Q: A lone tryptophan sits in a helix at this site. The target is a helix-turn-helix transcriptional regulator from Larkinella: MNPFQSVAVRDHTVLKLWGQIEQNIDNPDLSVTDLLESAAMSRTNLYRRLTAKTGMSATAFIRYVRLTKARDLLLDQTDLTISEIAFSVGFNSLSYFTKRFTEVFGVCPRRYQETHELKPLSEHPFKFLEHALKG

The starting minibinder has 85 residues: MRSRRLRLLAEFLDGFREFLRENGYPADFDADGVIRAAAEASPDGEHSLRELSRQLDRLRDRFDAGIFSFMKAQFFEYLRAEERR

How should I read the trials?

A: Every structure and outcome is a computational prediction, with nothing measured. Each trial alters the template, the best design so far. Substituted residues belong to the binder, and the partners they touch belong to the target.

Q: What does Q to R at position 74 do?

A: Q74, in helix 4, rests against target F4 and F128. The variant underperforms in silico. Arginine keeps only F128, so its length or charge may suit this nonpolar patch poorly.

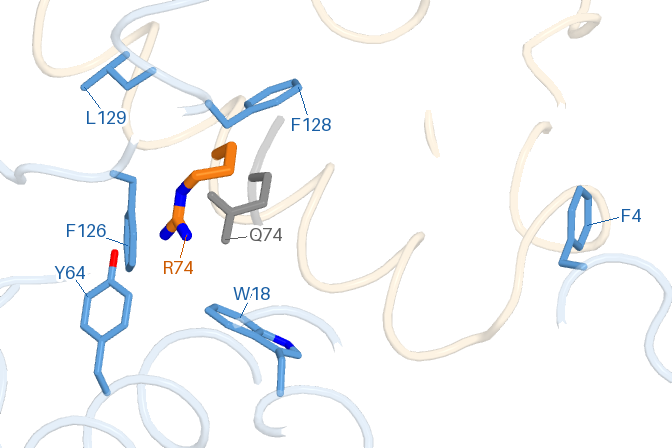
Q to R at position 74, old side chain gray and new orange, with target F4 and F128 in blue. Throughout, dashed lines are the polar contacts of just the one model drawn; a bond that most other predictions lack is treated as absent in the text.

Q: And A to G at position 73?

A: A73, also in helix 4, nestles against target W18 and T68. The modelled interface deteriorates sharply, and no reliable pose emerges. Glycine probably leaves a gap beside the tryptophan and loosens the helix.

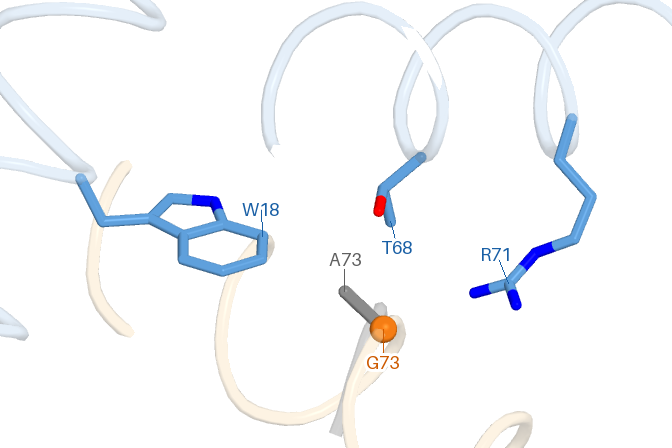
A to G at position 73, with target W18, T68 and R71.

Q: What about N to Q at position 23?

A: N23, in helix 1, only grazes the target loop from R10 to H12. The variant is more likely to bind, by the model, and becomes the template. Q23 lies against R10 and H12, and its backbone hydrogen-bonds to H12. The extra methylene seems to supply the reach.

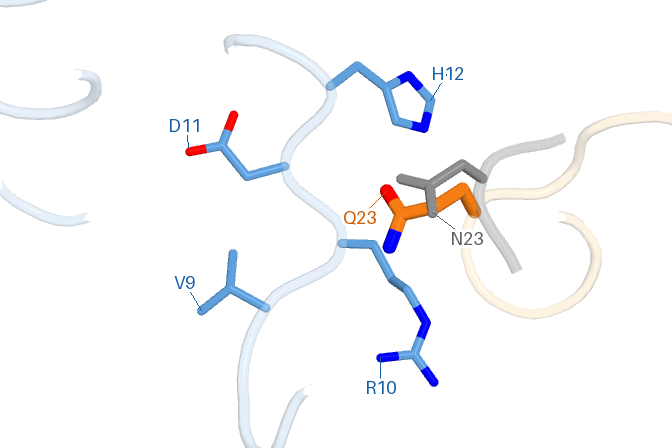
N to Q at position 23, with target V9 through H12.

Q: F to A at position 19?

A: F19, in helix 1, touches target F4 and L15. This design is inferior by the score. Alanine meets F4 and V9 but loses L15, which suggests that the ring fills useful space.

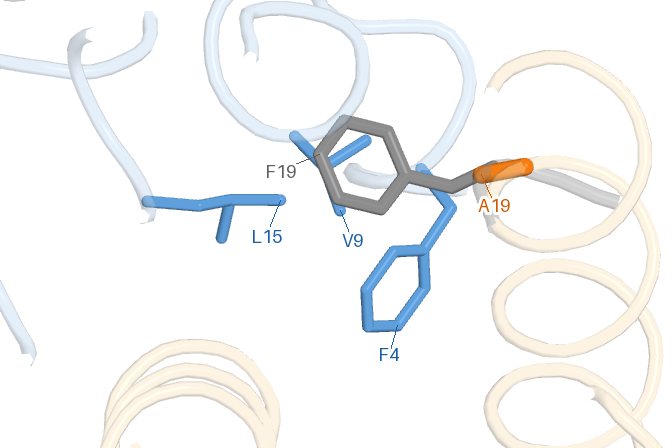
F to A at position 19, with target F4, V9 and L15.

Q: How does E to W at position 77 fare?

A: E77, in helix 4, forms a salt bridge with target R71 and touches L129. The substitution underperforms in silico. Tryptophan spreads across P3, L121, H124, P125 and L129, but that packing apparently cannot repay the lost charge pair.

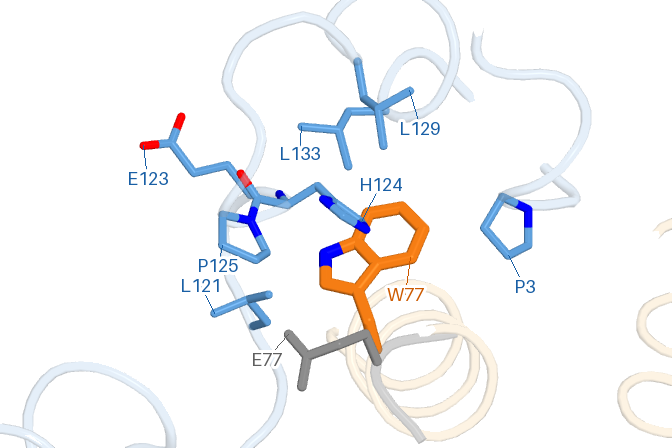
E to W at position 77, with target P3, L121, H124, P125 and L129.

Q: And F to I at position 70?

A: F70, in helix 4, sits among target L15, W18 and F128. By the model, the variant is far less likely to bind, and its placement is uncertain. A shorter, branched side chain probably cannot cover this patch as a flat ring does.

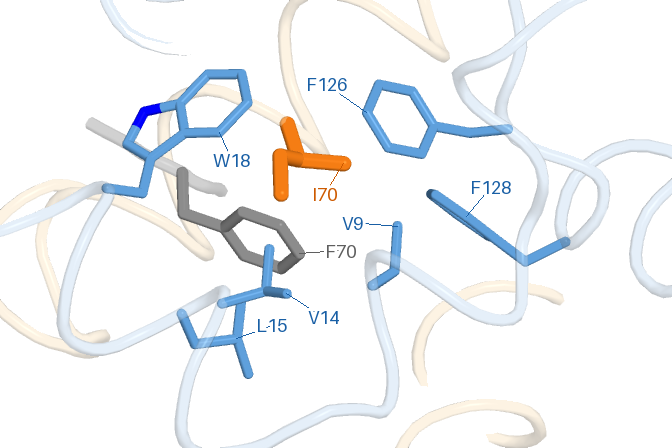
F to I at position 70, with target L15, W18 and F128.

Q: R to V at position 50?

A: R50, in helix 3, leans on target L75. The result is about level by the score, so the template stays. Valine also touches L75, suggesting that this contact needs no charge.

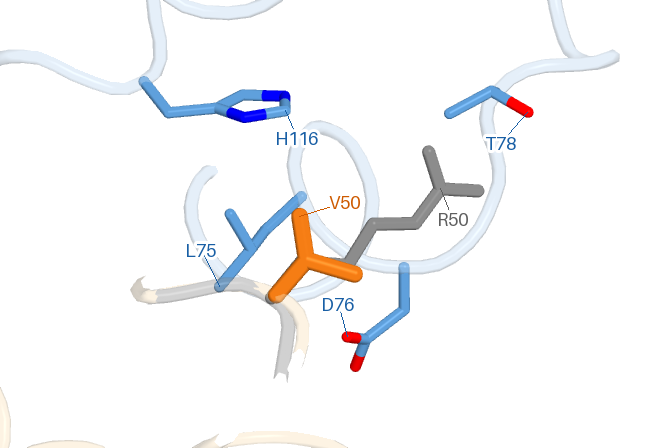
R to V at position 50, with target L75 and D76.

Q: What about combining R to G at position 50, Q to A at position 74 and E to Q at position 77?

A: In the template, R50 touches target L75, Q74 touches F4 and L129, and E77 pairs with R71. The combination underperforms badly in silico, with no dependable pose. Lost packing and a neutralized acid could both matter, but their effects cannot be separated.

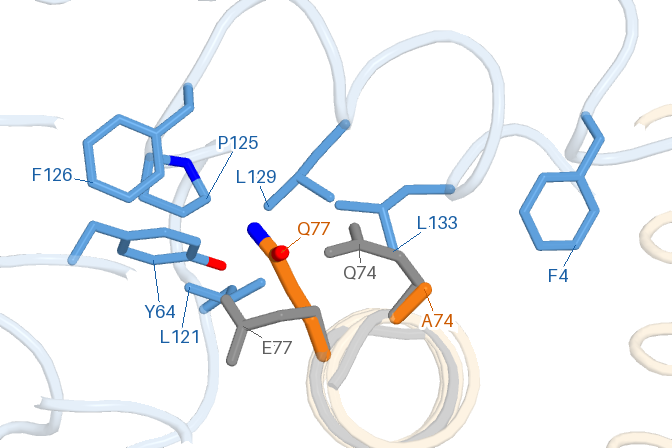
E to Q at position 77 and Q to A at position 74, laid onto the template's pose, with target F4, Y64 and L129.

Q: And F to M at position 19, L to F at position 49 and R to Q at position 50?

A: F19 contacts target F4 and L15, while L49 and R50 meet L75 from helix 3. The variant is far inferior by the score. M19 shifts to V9, F49 moves to E117 and L118, and Q50 hydrogen-bonds to H116 and the L75 backbone. Binder F76 also loses L75. Disturbed packing may be responsible, though no single substitution can be blamed.

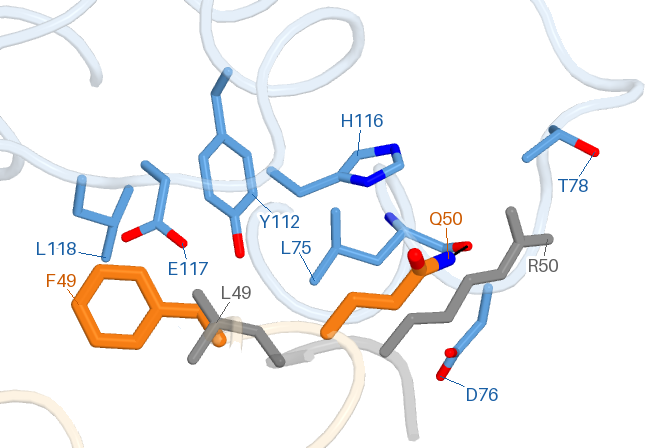
R to Q at position 50 and L to F at position 49, with target L75, H116, E117 and L118.

Q: What happens with Q to E at position 74?

A: Q74 lies against target F4 and L129. The modelled interface deteriorates greatly, leaving no trustworthy pose. Glutamate has nearly the same shape, so together with the arginine result this suggests that either charge is unwelcome here.

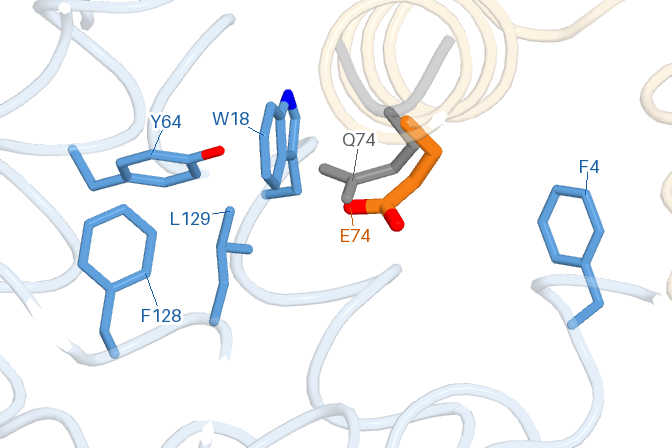
Q to E at position 74, with target F4, F128 and L129.

Q: F to L at position 19?

A: F19 spans target F4 and L15. With leucine, the design is less likely to bind, by the model. Like alanine, it contacts F4 and V9 and misses L15, so hydrophobicity alone seems insufficient.

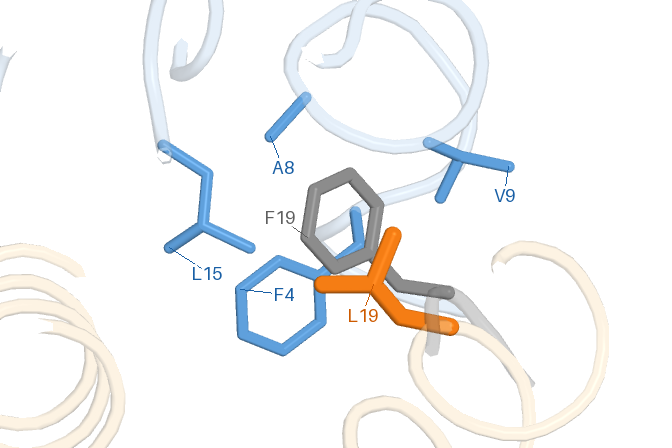
F to L at position 19, with target F4, V9 and L15.

Q: How about E to D at position 77?

A: E77 pairs with target R71 and touches L129. Aspartate outperforms it in silico and enters the template. D77 keeps the salt bridge, hydrogen-bonds to Y64 and contacts L121 and P125. Helix 1 also changes partners, leaving target F4 as binder F12 gains L133 and binder F19 gains F128 and L129. The shorter acid may let the target's C-terminal region settle closer.

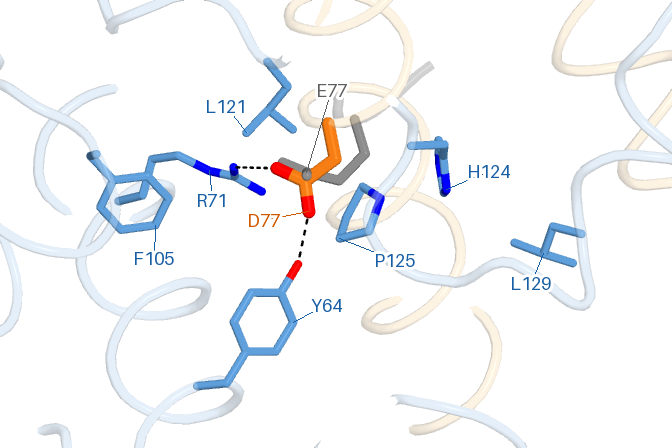
E to D at position 77, with target Y64, R71, L121 and P125.

Q: L to P at position 49?

A: L49 rests on target L75 and H116. The variant is inferior by the score. Proline keeps both partners, so the local contacts do not explain this; it may strain helix 3.

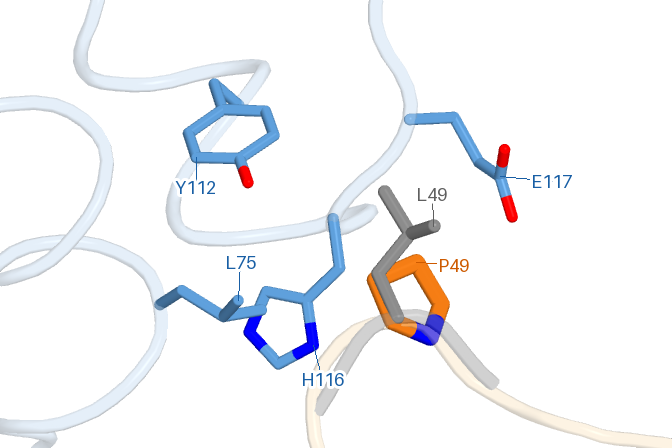
L to P at position 49, with target L75 and H116.

Q: What of S to Q at position 69, F to Y at position 70 and D to L at position 77 together?

A: S69, in helix 4, hydrogen-bonds to target W18 and E22. F70 fills a hydrophobic cluster around W18, and D77 engages Y64 and R71. The model rates this variant much less likely to bind and cannot place it reliably. Crowding, a buried hydroxyl or the missing acid could each contribute.

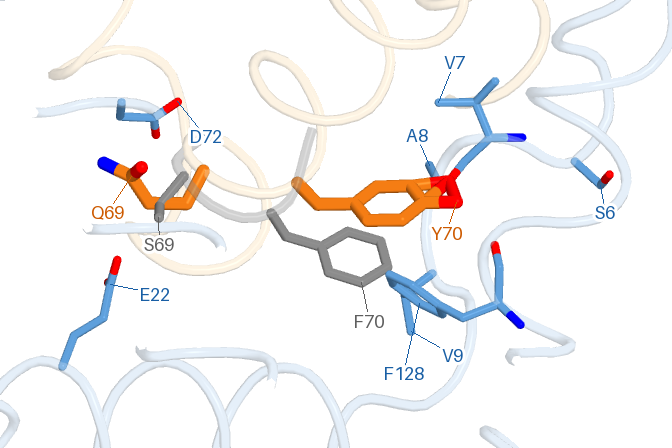
F to Y at position 70 and S to Q at position 69, with target V9, E22 and F128.

Q: And H to P at position 47, D to N at position 57 and R to A at position 84?

A: H47, in a loop, has no stable target contact. D57, in helix 3, sits near the like-charged target D76, and R84, in helix 4, touches P120. The modelled interface improves, and all three substitutions join the template. N57 hydrogen-bonds to D76, A84 still touches P120, and P47 remains without a steady partner. Relief of charge repulsion is plausible, but this trial does not isolate it.

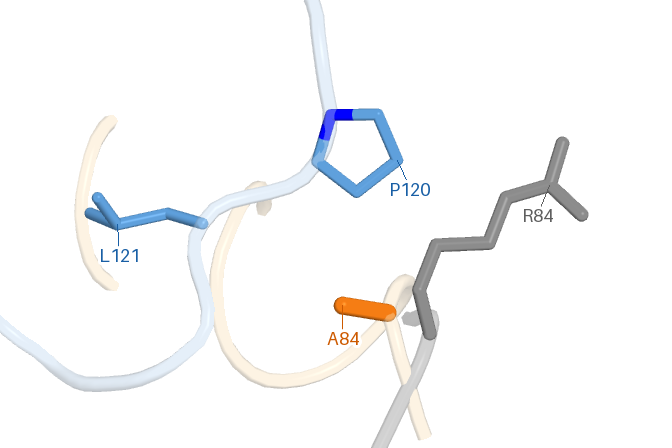
R to A at position 84, with target P120 and L121.

Q: K to F at position 72?

A: K72, in helix 4, lies along target D72 and forms a salt bridge with D76. The substitution underperforms in silico. Phenylalanine keeps only D72, and binder A73 loses target T68. This acidic surface probably prefers a positive partner.

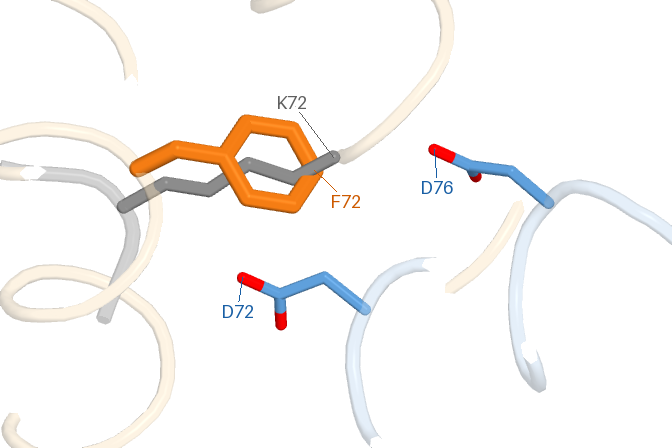
K to F at position 72, with target D72 and D76.

Q: What does E to K at position 22 do?

A: Binder E22, in helix 1, just brushes target R10. The score is essentially unchanged, and the template stays. Lysine touches V9, a contact that appears to add little.

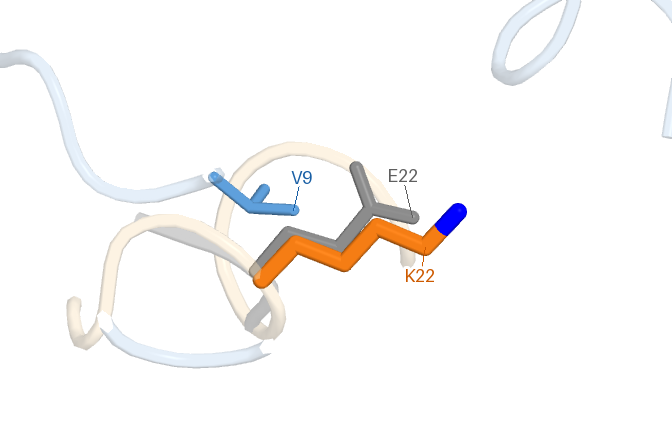
E to K at position 22, with target V9.

Q: Which design is best overall?

A: It carries N to Q at position 23, H to P at position 47, D to N at position 57, E to D at position 77 and R to A at position 84. It is far superior to the start by the score, and its interface is confidently predicted: MRSRRLRLLAEFLDGFREFLREQGYPADFDADGVIRAAAEASPDGEPSLRELSRQLNRLRDRFDAGIFSFMKAQFFDYLRAEEAR

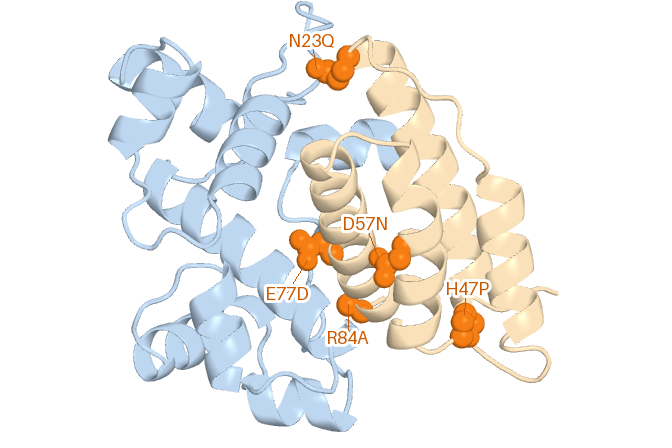
The whole final complex, target pale blue and binder pale orange, with side chains that differ from the start as orange spheres.

Q: So what does this target want from a binder?

A: The predictions favor an interface built on helix 4. Around target W18, they prefer phenylalanine at binder position 70 and alanine at 73, with S69 supplying hydrogen bonds. They also favor neutral glutamine at 74, a short acid at 77 facing target R71 and Y64, and lysine at 72 facing target D76.

On the flanks, they favor an aromatic ring at 19 and glutamine at 23 to reach the target's H12 loop. Helix 3 covers target L75, and a neutral amide at 57 may help beside D76. Positions 22 and 50 each tolerate the single substitution tried.

They argue against glycine at 73, proline at 49, charge at 74, smaller side chains at 19 or 70, and trading a salt bridge for hydrophobic bulk.